Nanobody substitutions against a Planctomycetota HEPN domain-containing protein

The binder covered a mostly helical surface of a HEPN domain-containing protein from a Planctomycetota bacterium. Along one helix, acidic and polar side chains alternated with hydrophobic ones, and neighbouring helices and a loop completed the site.

Target sequence: MKKDVQKHLESAEDFLRESEYLYSGGFFRGTIGRAYYAMFHAATALLLHKGIERSSHHAIISAFGEYLAQPRVVDPKFHKYFIEAFTLRNDCDYLAPFAPEEAQARTTLQRAREFVATCRELCL

Starting nanobody (VHH), 124 residues: QVQLVESGGGLVQAGGSLRLSCAASRRTDDLNSVAWFRQAPGKEREFVAKIRWDSGFTTYGDSVKGRFTISRDKGKNTVYLQMDSLKPEDTAVYYCAAYSLSNLSRDPFEADYWGQGTQVTVSS

In silico complex, binder last:
């Protein structure tokens, strides 16, 4: 595994742990934000593993869809999870006051765990 | 292309109720979310409520939380805004906005599709 890929997977795991901590403390905006970053780094790692490099959130999400979800390298549900997490995090940041419910945060964290695990497995 | 058709606006006494509808013409399988915004004369457009098309999760602006309920009917490609306990400050043009799965703008006002707006007037 290339160093760049491994570093992104490690960042994804770190963001998952941070998300879990924030969730247990009732910080649901933070839970969502960290869960999104976990997905972002896992997606970046898998794309790099496939020789695809992008430098923006939009470009990573689009490339994930085009190169991984559409050809079913990953289940297409993961692209939907990624988009939903991205837009929910943006809503938390830009539609103030925007207060996500516990169920939204819990669902986003659970999806991020599955997303990261899938990306890590495909990088092996 | 999705076309949004709004209905249900009108004049109502303070304390009364209205139900707005926003019907989408087709292609609901590529929708990420639908939101309601409102704009009173001389004011900036304000977020009212958003529903995630796939998950059904809802979010509300603080000024309407507890009084307004957003819902959707996937079978009818329609989003509703039930407005209860209406106040004169709820007087505005209400717009529905739709965000496709391919829309990754961070600006929540850059929706793919907007309805024409429907007037809601709450008399004191």
């Amino acid at each position: 595994m290339k160093k760049d890929v491994q570093k992104h997977l490690e960042s994804a795991e770190d963001f998952l742990r941070e998300s879990e901590y924030l969730y247990s403390g009732g910080f649901f905006r933070g839970t969502i934000g960290r869960a999104y970053y976990a997905m972002f780094h896992a997606a970046t790692a898998l794309l790099l593993h496939k020789g695809i490099e992008r430098s923006s959130h939009h470009a990573i999400i689009s490339a994930f869809g085009e190169y991984l979800a559409q050809p079913r390298v990953v289940d297409p549900k993961f692209h939907k999870y990624f988009i939903e997490a991205f837009t929910l995090r943006n809503d938390c940041d830009y539609l103030a006051p925007f207060a996500p419910e516990e169920a939204q945060a819990r669902t986003t964290l659970q999806r991020a765990r599955e997303f990261v695990a899938t990306c890590r497995e495909l990088c092996l | 292309q999705v076309q949004l058709v709004e209905s249900g606006g009108g004049l109502v006494q303070a304390g009364g109720s209205l139900r707005l509808s926003c019907a989408a013409s087709r292609r609901t399988d590529d929708l990420n979310s639908v939101a309601w915004f409102r704009q009173a004369p001389g004011k900036e457009r304000e977020f009212v409520a958003k529903i995630r098309w796939d998950s059904g999760f809802t979010t509300y602006g603080d000024s309407v939380k507890g009084r307004f309920t957003i819902s959707r009917d996937k079978g009818k490609n329609t989003v509703y805004l039930q407005m209860d306990s209406l106040k004169p400050e709820d007087t505005a043009v209400y717009y529905c906005a739709a965000y496709s799965l391919s829309n990754l703008s961070r600006d929540p006002f850059e929706a793919d599709y907007w309805g024409q707006g429907t007037q809601v007037t709450v008399s004191s």

Numbering runs sequentially along each chain, not by an antibody scheme. Every structure and effect described here was computed by prediction, and none was measured.

At the start, the binder's CDR2 lay against target E84, T87, L88 and D91, with binder K50 and R52 both forming salt bridges to D91. CDR3 covered a largely hydrophobic patch around target I83 and F86, while framework F47 touched target L95. Each round was compared with the working design, the best one up to that point.

After L104I in round 1, the binder was predicted to bind more loosely. In CDR3, L104 had nestled among target H58, I61, I83 and F86. The variant could not be placed reliably, but isoleucine branches closer to the backbone and may have fitted this patch less well.

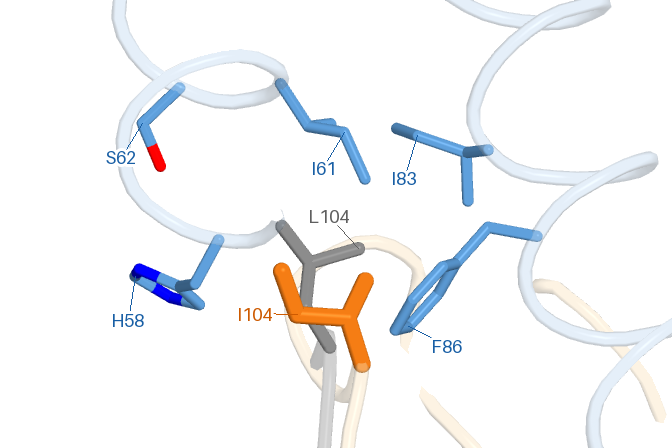
L104I beside target H58, I61, I83 and F86, with the old side chain gray, the new one orange and target residues blue. Each close-up shows one of several predicted models, with close polar atoms joined by dashes; the text counts only contacts that most of the models share.

Round 2 combined N32R and L104F, and predicted binding deteriorated sharply. In CDR1, N32 had hydrogen-bonded to target T87. Both replacements added bulk, but without a trustworthy model of the complex, this round could not separate their effects.

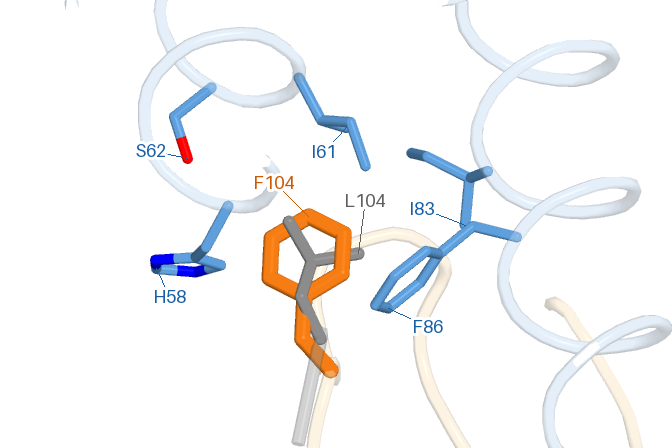
L104F with target H58, I61, I83 and F86.

With F57S and L104F in round 3, the binder was expected to bind much less strongly. F57, in CDR2, had rested against target A103, Q104 and T107, a surface that serine would cover poorly. The pose was again uncertain, and serine's share of the loss was unknown.

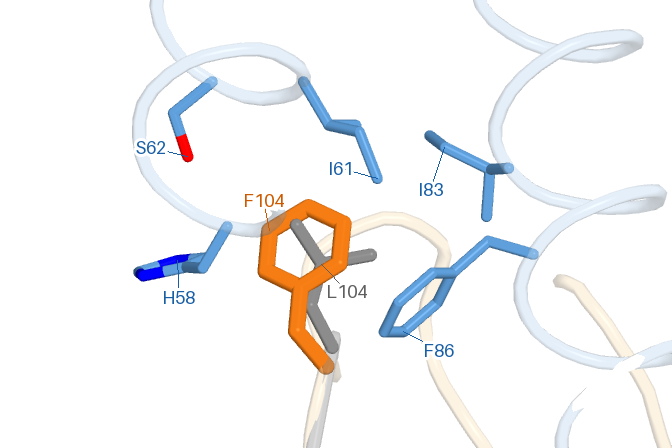
L104F near target H58, I61, S62, I83 and F86.

For predicted binding, L104F alone was highly detrimental in round 4. No reliable pose emerged, though the ring may have been too large for leucine's place. This substitution was enough to account for the two preceding losses, leaving N32R and F57S unjudged.

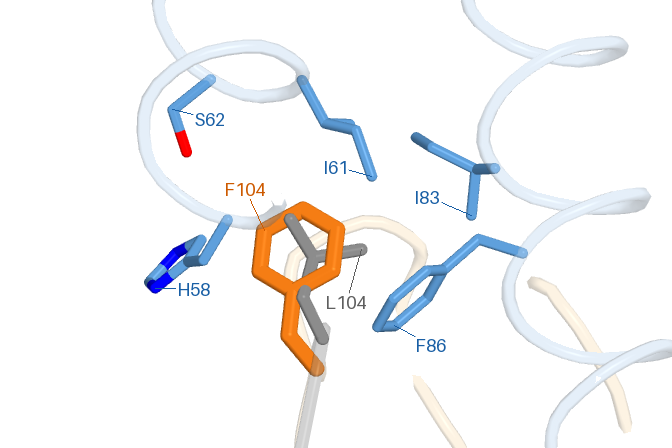
Position 104 as leucine and phenylalanine, beside target H58, I61, I83 and F86.

The complex bearing R52H in round 5 was predicted to be about as tight as before, and R52 stayed. Arginine had lain against target E84 and L88, hydrogen-bonded to T87 and paired with D91. Histidine touched the first three and hydrogen-bonded to D91, suggesting that a salt bridge was dispensable here.

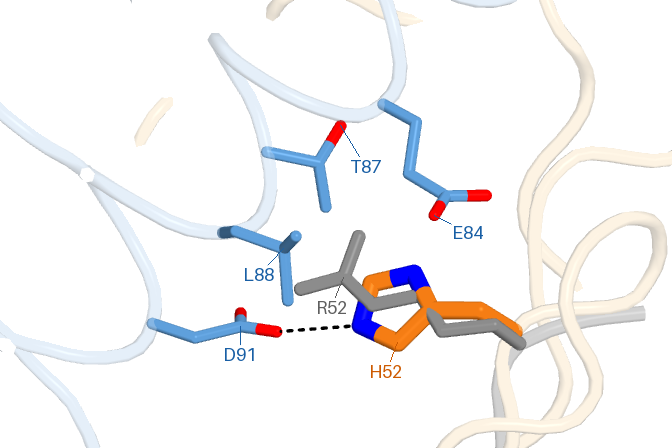
R52H with target E84, T87, L88 and D91.

After L101F in round 6, the binder likely bound as before, according to the model. This CDR3 leucine had touched target I83, and phenylalanine reached K80 and E84 as well. The wider contact brought no evident benefit and was not adopted.

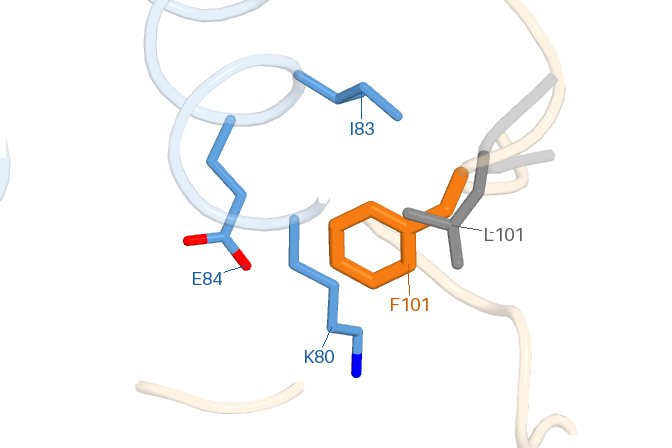
L101F with target K80, I83 and E84.

Round 7 tested L101A, and predicted binding remained essentially unchanged. Alanine only grazed target I83, and binder R106 lost its contact with target Y94. Since both larger and smaller side chains were tolerated, position 101 seemed to contribute little. Leucine was retained.

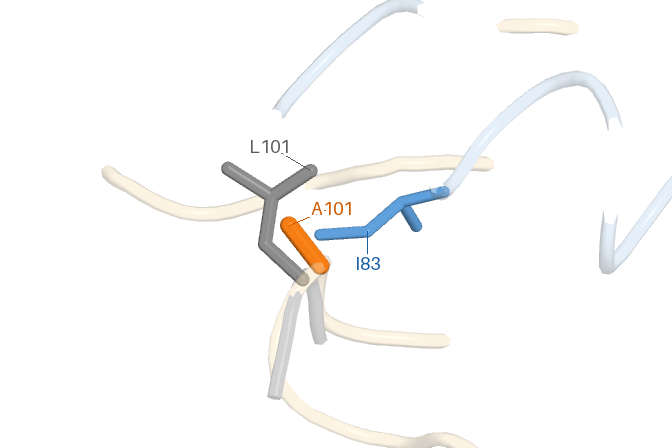
L101A beside target I83.

With R106Y in round 8, the binder was expected to bind more strongly. In CDR3, R106 had touched target N90 and Y94 but sat near the like charge of R89. Tyrosine lay against target F86 instead, so relief of repulsion and the new aromatic contact may both have helped. Y106 joined the working design.

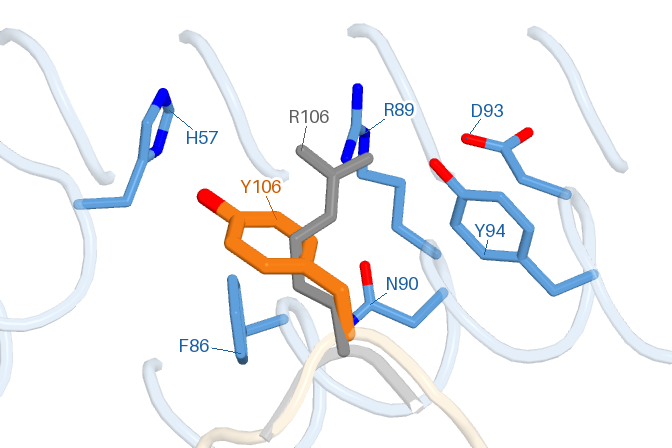
R106Y with target F86, R89, N90 and Y94.

For predicted binding, N32Q and F57L together were highly beneficial in round 9. Q32 traded asparagine's hydrogen bond to target T87 for close contact with I83 and T87, while L57 covered A103, Q104 and T107 as phenylalanine had. Binder D54 gained a salt bridge to target R111, and both D54 and S55 gained backbone hydrogen bonds to target E84. CDR2 may have settled more snugly, but neither substitution could be credited alone. Both were carried forward.

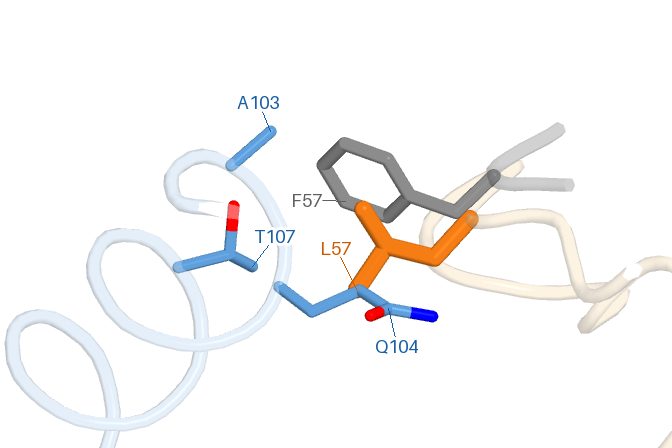
F57L with target A103, Q104 and T107.

The complex bearing W53R in round 10 was predicted to be far looser. W53, in CDR2, had only brushed target E84, and the variant had no dependable pose, so contacts did not explain the loss. Tryptophan may have supported the loop's shape, or arginine may have been repelled by target K80.

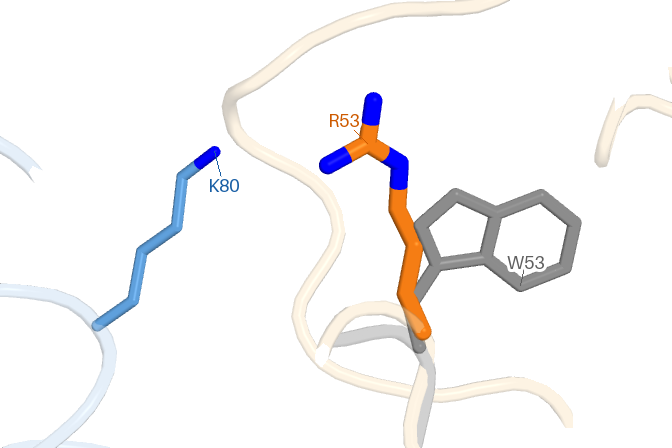
W53R laid onto the earlier design's pose, with target K80.

After S55D in round 11, the binder was predicted to bind much more loosely. S55 had hydrogen-bonded to target E84, including through the backbone. The variant's placement was uncertain, but aspartate would remove a hydroxyl donor and put a negative charge beside that glutamate.

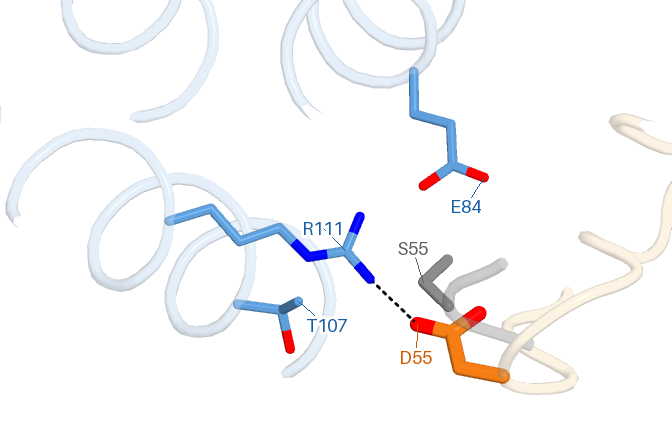
S55D with target E84, T107 and R111.

Round 12 repeated L104I on the updated working design, and predicted binding deteriorated. This time isoleucine was modelled against target H58, I61, I83 and F86, the same partners as leucine. The contacts did not explain the drop, which suggested a finer difference in shape.

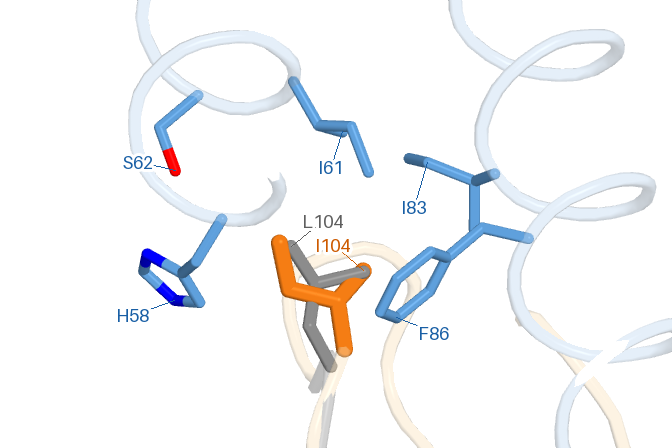
L104I with target H58, I61, I83 and F86.

With R52N in round 13, the binder was expected to bind far less strongly. R52 had spanned target E84, L88, the backbone of T87 and D91. No reliable pose was found for asparagine. Given that histidine had been tolerated earlier, insufficient reach or surface seemed a likelier cause than lost charge.

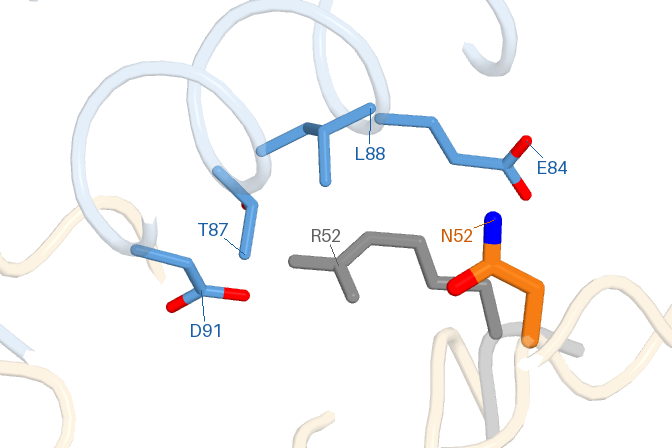
R52N with target E84, T87, L88 and D91.

For predicted binding, D54A was highly detrimental in round 14. Despite lying near the like charge of target E84, D54 had made a backbone hydrogen bond to it, touched K80 and paired with R111. The variant could not be placed with confidence, but losing the salt bridge and side-chain contact was a plausible cause.

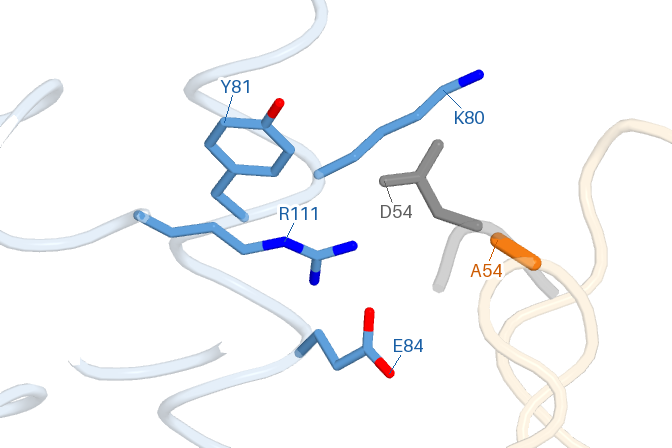
D54A with target K80, Y81, E84 and R111.

The complex bearing L104F in round 15 was predicted to be much looser than with the working design. Phenylalanine was now modelled touching target H58, I61, I83 and F86, just as leucine did. Reaching the same residues apparently did not guarantee a comfortable fit.

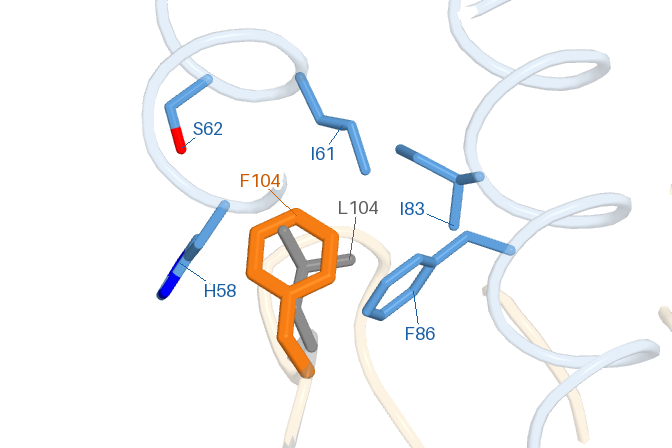
L104F among target H58, I61, I83 and F86.

After L104V in round 16, the binder was predicted to bind far more loosely. Valine kept leucine's neighbours and added a backbone hydrogen bond to target H58, while binder Q32 gained one to T87. However, binder D54 lost contact with target K80, and D54 and S55 lost their backbone bonds to E84. The shorter side chain may have shifted the binder at CDR2's expense.

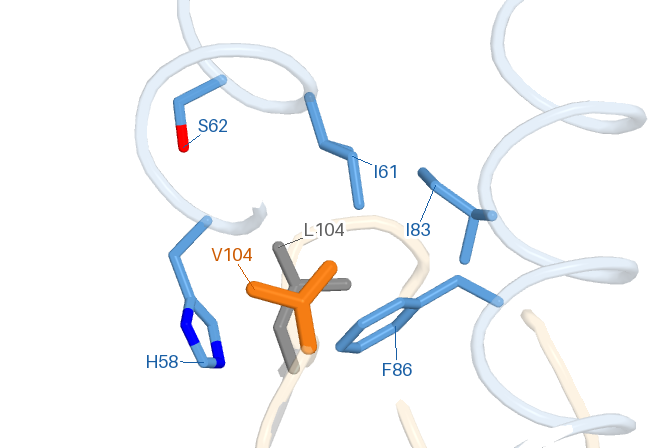
L104V with target H58, I61, I83 and F86.

Round 17 introduced R52Y, and predicted binding improved. Tyrosine lay across target E84, T87 and L88 and replaced arginine's salt bridge to D91 with a hydrogen bond. Binder Q32 also gained a hydrogen bond to T87, and Y106 a backbone one to N90. The ring probably covered the helix well while its hydroxyl reached D91. Y52 entered the working design.

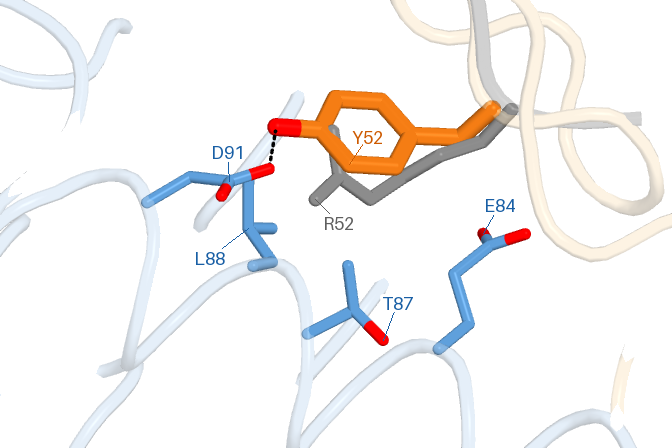
R52Y with target E84, T87, L88 and D91.

With D54L and Y106K in round 18, the binder was expected to bind less strongly. L54 touched target K80, Y81 and R111 but lacked aspartate's salt bridge and backbone bond. K106 touched target N90 and Y94, giving up tyrosine's contacts with H58 and F86 and its backbone bond to N90. Either substitution could have caused the loss, and neither was kept.

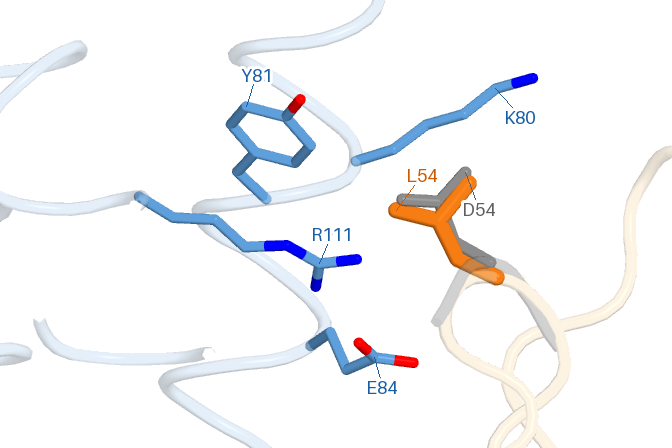
D54L with target K80, Y81, E84 and R111.

The best design overall came from round 17 and carried N32Q, R52Y, F57L and R106Y. Its interface was modelled with confidence, and it was predicted to bind far more tightly than the starting nanobody.

Final sequence: QVQLVESGGGLVQAGGSLRLSCAASRRTDDLQSVAWFRQAPGKEREFVAKIYWDSGLTTYGDSVKGRFTISRDKGKNTVYLQMDSLKPEDTAVYYCAAYSLSNLSYDPFEADYWGQGTQVTVSS

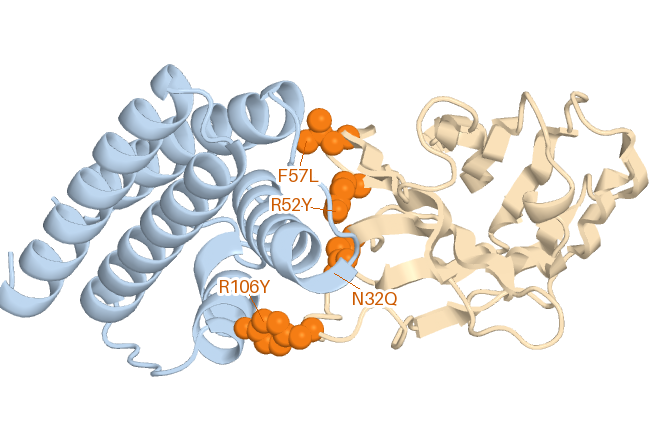
The whole final complex, with the target pale blue, the binder pale orange and side chains that differ from the start as orange spheres.

The predictions favored a binder that gripped the target helix from I83 to D91 with both CDR2 and CDR3. Binder position 104 wanted leucine against target H58, I61, I83 and F86, with isoleucine, valine and phenylalanine all faring worse. Position 52 needed a side chain large enough to cover E84, T87 and L88 and offer a polar group to D91. Tyrosine did best, and asparagine did poorly. At 106, tyrosine against target F86 was preferred to arginine near R89.

The predictions also favored keeping binder W53, an acidic D54 facing target R111, and a hydrogen-bonding S55 at target E84. Arginine at 53, alanine at 54 and aspartate at 55 were substitutions to avoid. Q32 and L57 were supported only as a pair, and position 101 tolerated small and large hydrophobic side chains. Binder K50 at target D91, and F47 and P108 at target L95, persisted in the interface but were never varied.